# Reshaping a nanobody against a bacterial acylphosphatase

An exposed isoleucine at the end of a helix sat at the centre of this site on a bacterial acylphosphatase, with the side chains of a nanobody gathered around it. All structures and binding outcomes here were computed, and none was measured.

Target sequence: MKAIRLTISGRVQNVGYRRWFENQANKLGVKGYVKNLDTGDVEALVIGEETTLNILIEHGYIGPLRAEVQNIQQKEIVQFIEYTDFKMLR

Starting nanobody: EVQLVESGGGLVQPGGSLTLSCAASGFTIIGYTLAWYRQAPGKKRELVAFIKSDGFSRYMDSVKGRFTISRDNAKNSVYLQMNSLRAEDTAVYYCAAHNREGNITSWGQGTLVTVSS

The two are predicted to dock like this:
């Protein structure tokens, strides 16, 4: 199990990105959250098996049609609170 | 019937070039993101490049500068120009369509690219 914090930049707010991300994470059994940041970026915490997280991140560059992801910064989190689900936060 | 059909694969020497084509039928590619994936023997399928309906595109790092993805909406097709091919580019290449919501709705059957001297 790994935990990674993602900072997703580009045209990623108000394009359905968080809803898409939540749906994908739930389909893959990934735990954590996704939320908008005041910077215009999207932040996600993703917790799961490494190969599963890599699939989610790979598809996260695509997202829904109107999203245009410029970059996804990844930071592995060594100490984290366990999550039982994945949720879009406001 | 919704289909994606890849073509243009083959045997090529290192440093050579190939153009892959993906023709769609049963739907228009307008409003879809088209992607190329590849799967080498014994490895997982990986995203190579994609292009959105307005032309926004991205590439995996190992192919940047060597591969170019393009789309022709009038021909309902997407292309992958592969230059400076290397042995590690050997794989079956698949075309995929991602709908407006971002879900994959169609896969092609694949076309084999072999880079060998």
């Amino acid at each position: 199990m790994k935990a990674i914090r993602l900072t997703i930049s580009g045209r990623v707010q108000n394009v359905g990105y968080r809803r898409w991300f939540e749906n994908q994470a739930n389909k893959l059994g990934v735990k954590g959250y996704v939320k908008n940041l005041d910077t215009g970026d999207v932040e996600a915490l993703v917790i799961g098996e490494e190969t599963t997280l890599n699939i989610l991140i790979e598809h996260g560059y695509i997202g829904p049609l109107r999203a245009e992801v410029q970059n996804i910064q990844q930071k592995e989190i060594v100490q984290f609170i366990e999550y039982t689900d994945f949720k879009m936060l406001r | 019937e919704v289909q994606l059909v890849e073509s243009g694969g083959g045997l090529v020497q290192p440093g050579g070039s190939l153009t892959l084509s993906c023709a769609a039928s049963g739907f228009t590619i307008i409003g879809y993101t088209l992607a190329w994936y590849r799967q080498a023997p014994g490895k997982k399928r990986e995203l190579v490049a994609f292009i959105k309906s307005d032309g926004f595109s991205r590439y995996m790092d190992s192919v940047k500068g060597r591969f170019t993805i393009s789309r022709d909406n009038a021909k309902n097709s997407v292309y992958l120009q592969m230059n400076s091919l290397r042995a590690e580019d050997t794989a079956v290449y698949y075309c995929a369509a991602h709908n407006r919501e971002g879900n994959i709705t169609s896969w092609g059957q694949g076309t084999l690219v072999t880079v060998s001297s």

Numbering runs sequentially along each chain and follows no antibody scheme. The binder's L47, F50, K52 and H98 surrounded that isoleucine, target I62, while CDR3 reached target W20, Q24 and L65. Each mutant was compared with the parent sequence, meaning the best design so far.

## 1. F56I

The binder's F56, in CDR2, rested against target E68. Placed in the parent sequence, F56I shifted predicted binding sharply for the worse. The mutant could not be positioned reliably on the target, so perhaps a branched side chain substituted poorly for the flat ring.

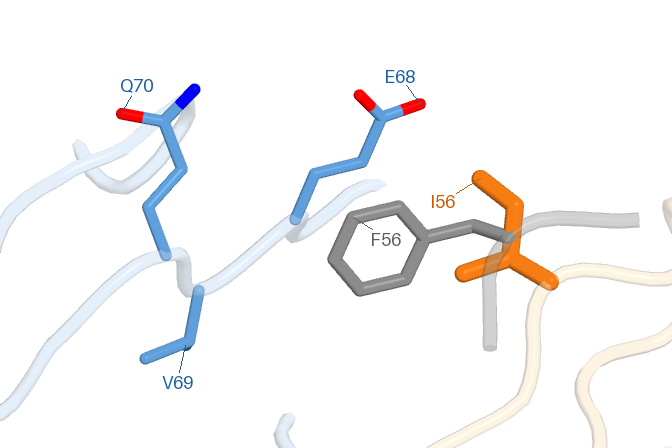
F56I near target E68, V69 and Q70, with the old side chain gray, the new one orange and target residues blue. Here and below, any dashes link polar atoms that lie close in one sampled model; the text goes by what most predictions agree on, which may be fewer bonds.

## 2. F56P+I104P

The binder's F56 lay against target E68, while I104 in CDR3 had no lasting partner. For this mutant, predicted affinity fell steeply. Neither proline made steady contact, and hydrogen bonds to target E58, P64 and Q70 disappeared. Proline restricts the backbone, so either replacement may have distorted its loop.

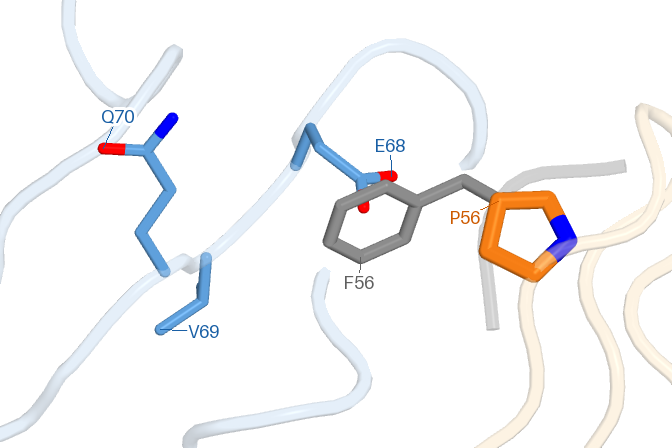
F56P beside target E68, V69 and Q70.

## 3. G31A+T33I

In CDR1, G31 grazed target L65, and T33 grazed target I62 and L65. With both replacements on the binder, predicted binding went up, and this mutant became the parent sequence.

The binder's A31 still only brushed the target, but I33 now packed against both hydrophobic residues. Trading a hydroxyl for more hydrocarbon plausibly suited this greasy patch, although the two replacements were not tested separately.

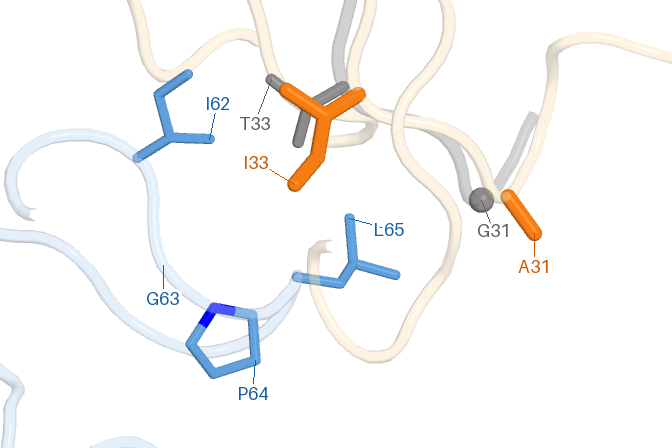
G31A+T33I beside target I62, G63, P64 and L65.

## 4. R58N

R58 in CDR2 lay against target Y61 and hydrogen-bonded to the backbone of target Q70. Introducing R58N moved modelled binding in a strongly unfavorable direction. Asparagine bonded to the backbone of target V69 instead, and the Y61 packing vanished. It was probably too short to do both of arginine's jobs.

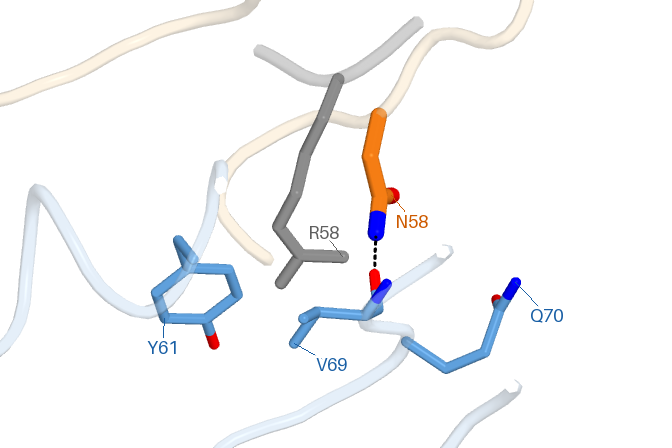
R58N beside target Y61, V69 and Q70.

## 5. N103S

N103 in CDR3 formed a hydrogen bond with target Q24. For the N103S mutant, expected affinity dropped far below that of the parent sequence. Serine only skimmed target Q24 and K27, apparently lacking the reach for that bond. The binder's neighboring G102 also lost its backbone bond to target W20.

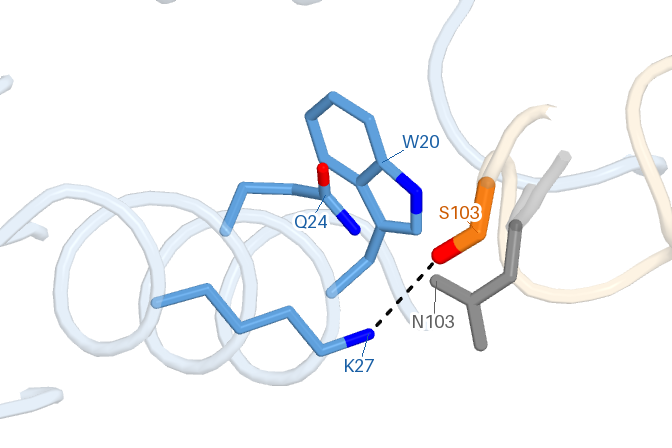
N103S beside target W20, Q24 and K27.

## 6. I33F+F56R

The binder's I33 covered target I62 and L65, and its F56 met target E68. With I33F+F56R, computed binding went down.

F33 kept the packing and added target P64. R56 formed a salt bridge with target E68 and bonded to the backbone of target L65, but sat near the positive target R11. That repulsion, or the loss of binder R100's backbone bond to L65, may have outweighed the gains. Neither replacement could be blamed alone.

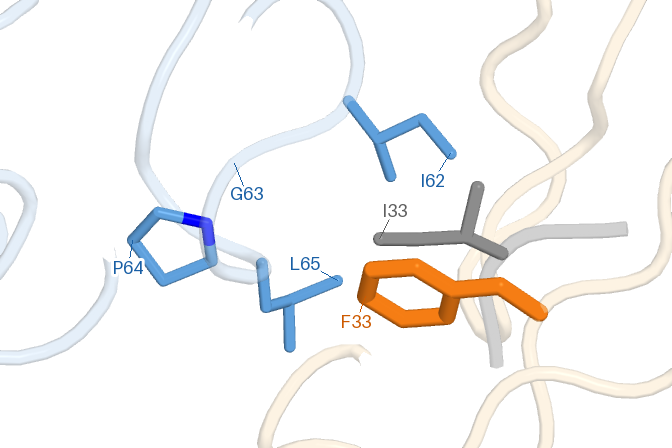
I33F beside target I62, G63, P64 and L65.

## 7. R58L

The binder's R58 engaged target Y61 and the Q70 backbone. In the parent sequence, R58L pushed predicted binding far lower. Leucine packed against both residues, but its side chain could not donate a hydrogen bond. Together with R58N, this suggested that the position needed packing and a polar tip at once.

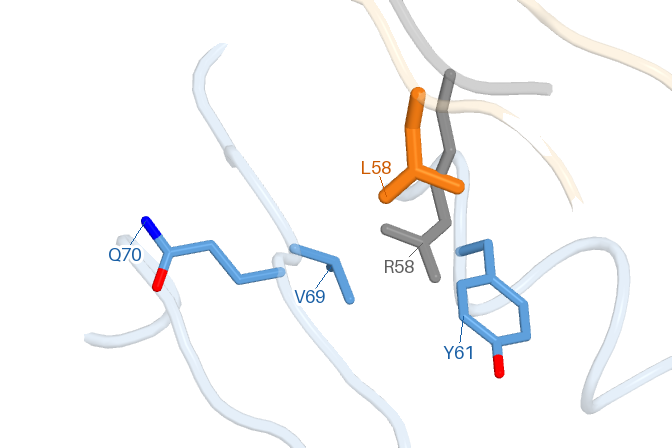
R58L beside target Y61, V69 and Q70.

## 8. F56I+E101D

The binder's F56 leaned on target E68, while E101 in CDR3 lightly touched target W20 and P64. This mutant's modelled affinity fell heavily.

D101 kept those light contacts, I56 found no stable partner, and binder K52 lost its bonds to the backbone of target I62 and P64. F56I had fared badly alone, making it the likelier cause.

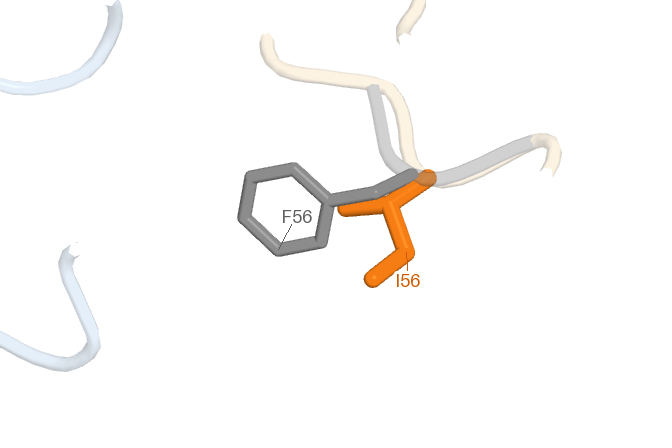
F56I, with the old binder laid onto the new pose.

## 9. I104T

The binder's I104 had no consistent contact with the target. With I104T, predicted binding was about flat, and the parent sequence was kept. Threonine was similarly unengaged, which may explain the tolerance. Elsewhere, binder Y37 gained a hydrogen bond to target H59, while binder H98 came off target I62.

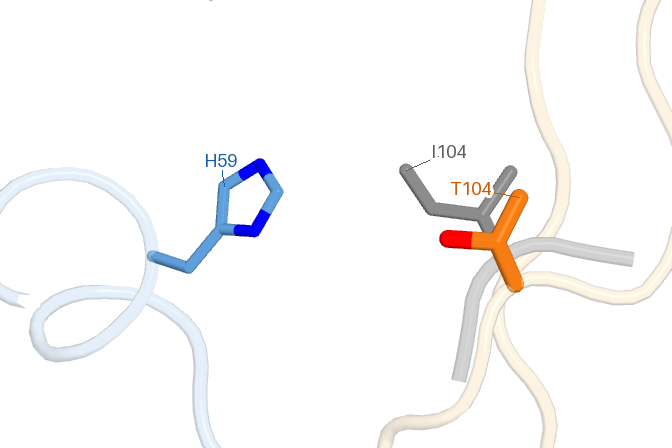
I104T with target H59.

## 10. I33W+F50W

The binder's I33 sat against target I62 and L65, and F50 in CDR2 against target Y61 and I62. Putting tryptophan at both positions shifted computed binding very unfavorably. No dependable bound arrangement emerged. Two bulky rings may have overcrowded the space around target I62.

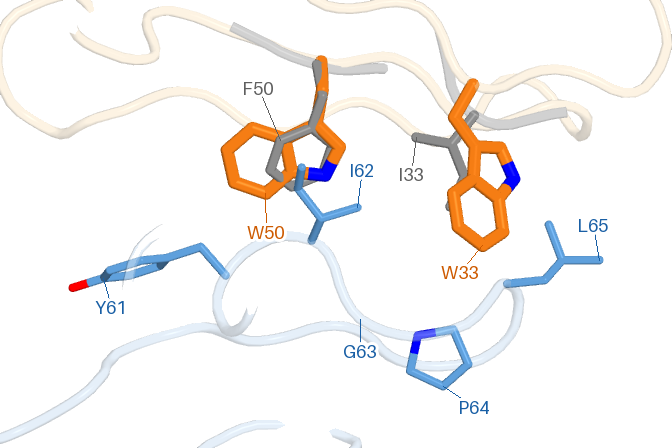
I33W+F50W beside target Y61 through L65.

## 11. R100Y

R100 in CDR3 packed against target L65 and bonded to it backbone to backbone, despite lying near the positive target R66. For R100Y, predicted affinity fell sharply.

Tyrosine removed the like-charge pairing and kept the packing, but the backbone bond disappeared, as did the one from binder G102 to target W20. New CDR3 bonds formed to target W20 and K27, suggesting that the loop had settled into a less useful position.

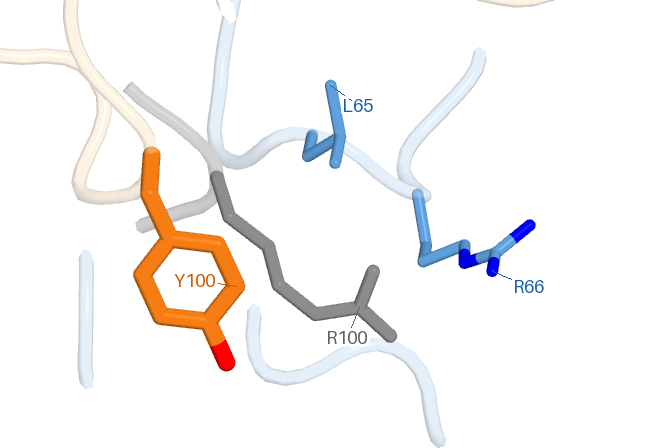
R100Y beside target L65 and R66.

## 12. F56H+R100I

The binder's F56 contacted target E68, and its R100 held target L65. With F56H+R100I, expected binding went far down. The modelled complex was too uncertain for contacts to explain the result, though both positions had already been sensitive to single replacements.

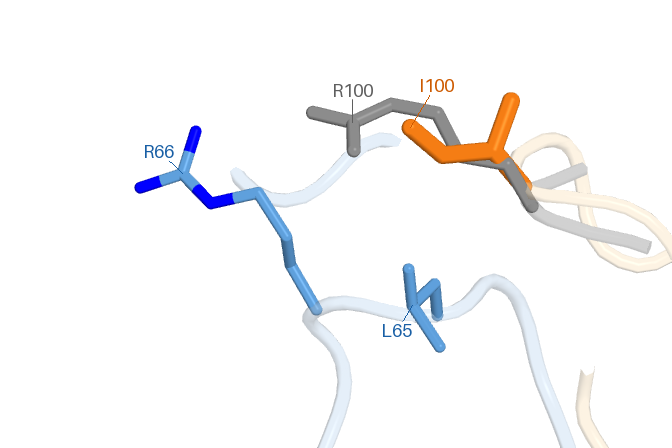
R100I beside target L65 and R66.

## 13. N103H

The binder's N103 was hydrogen-bonded to target Q24. Placed in the parent sequence, N103H shifted predicted binding favorably and was carried forward.

Histidine preserved the bond and added packing against target N23. Its ring offers both polar nitrogens and a flat surface, which probably let it engage more of this helix than asparagine or serine could.

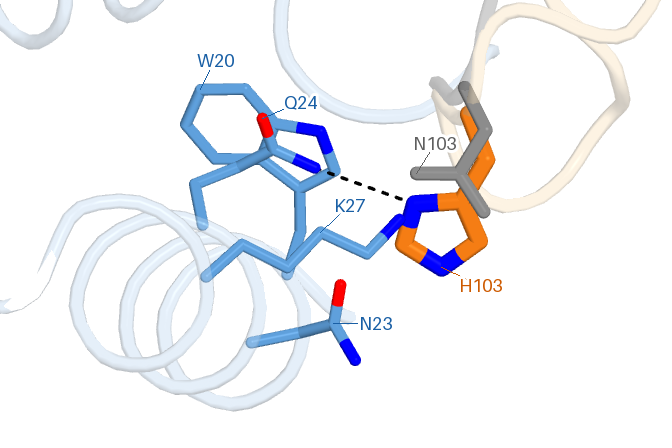
N103H beside target W20, N23, Q24 and K27.

## 14. I33V

The binder's I33 spanned target I62 and L65. For I33V, computed affinity dropped steeply relative to the new parent sequence. Valine, one carbon smaller, packed only against I62, and binder H103 lost its packing on target N23. Isoleucine's extra reach therefore seemed important, supporting a role for T33I in the earlier gain.

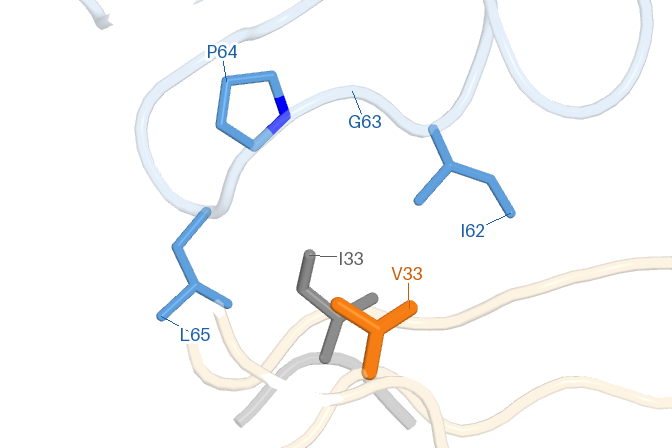
I33V beside target I62, G63, P64 and L65.

## 15. K52Y+D54K

K52 in CDR2 bonded to the backbone of target I62, P64 and A67 and packed against target I62 and L65. The binder's D54 lay near target E68, another negative charge. With K52Y+D54K, predicted binding went down sharply.

The mutant had no trustworthy placement on the target. Losing the amino group at position 52 may have cost more than the charge reversal could repay, but their effects were not separated.

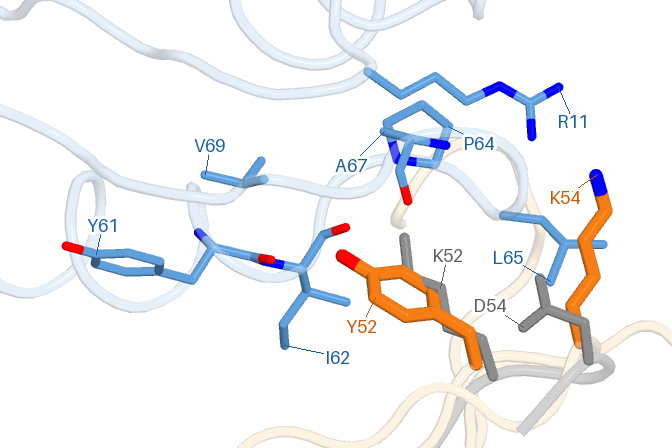
K52Y+D54K laid onto the earlier design's pose, near target R11, I62, P64, L65 and A67.

## 16. A31M+K52F

The binder's A31 brushed target L65, while its K52 gripped the backbone of target I62, P64 and A67. Adding A31M+K52F to the parent sequence made modelled binding much worse. No convincing complex was obtained. Phenylalanine's inability to supply lysine's hydrogen bonds was a plausible cause, though the larger methionine may have contributed.

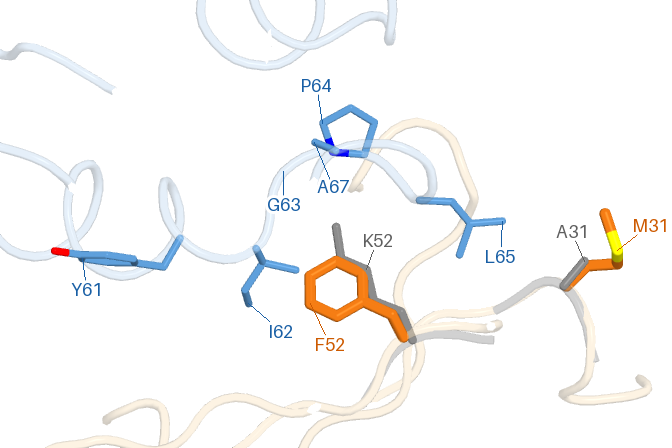
A31M+K52F laid onto the earlier design's pose, near target Y61 through L65 and A67.

## What this target wants from a binder

The best design was G31A+T33I+N103H. It had a confidently modelled interface and far better predicted binding than the starting nanobody.

Final sequence: EVQLVESGGGLVQPGGSLTLSCAASGFTIIAYILAWYRQAPGKKRELVAFIKSDGFSRYMDSVKGRFTISRDNAKNSVYLQMNSLRAEDTAVYYCAAHNREGHITSWGQGTLVTVSS

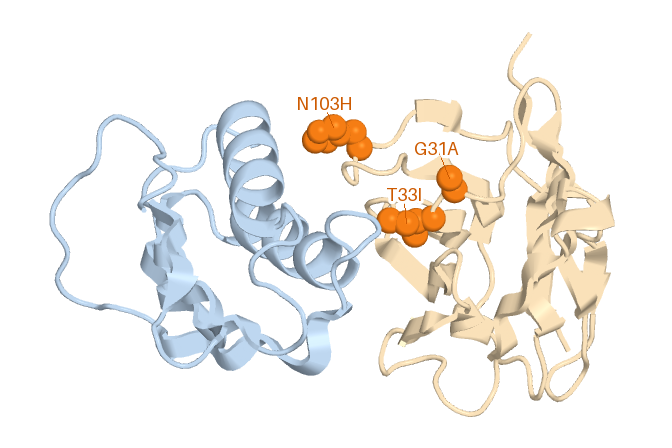
The whole final complex, with the target pale blue, the binder pale orange and the side chains changed by G31A+T33I+N103H as orange spheres.

The predictions favored closely fitted hydrophobic cover over target I62 and L65. Isoleucine at binder position 33 reached both, with the binder's L47, F50 and H98 also surrounding I62.

Around that core, they favored binder side chains that combined packing with hydrogen bonds: K52 at the target loop's backbone, R58 at target Y61 and Q70, and H103 at target N23 and Q24. They also favored keeping binder F56 against target E68 and binder R100 against target L65, while position 104 tolerated threonine.

They disfavored shorter side chains at binder positions 33, 58 and 103, isoleucine at 56 and tyrosine at 100. Larger rings at 33 and 50, aromatics at 52 and loop prolines also fared poorly, though only paired replacements tested them.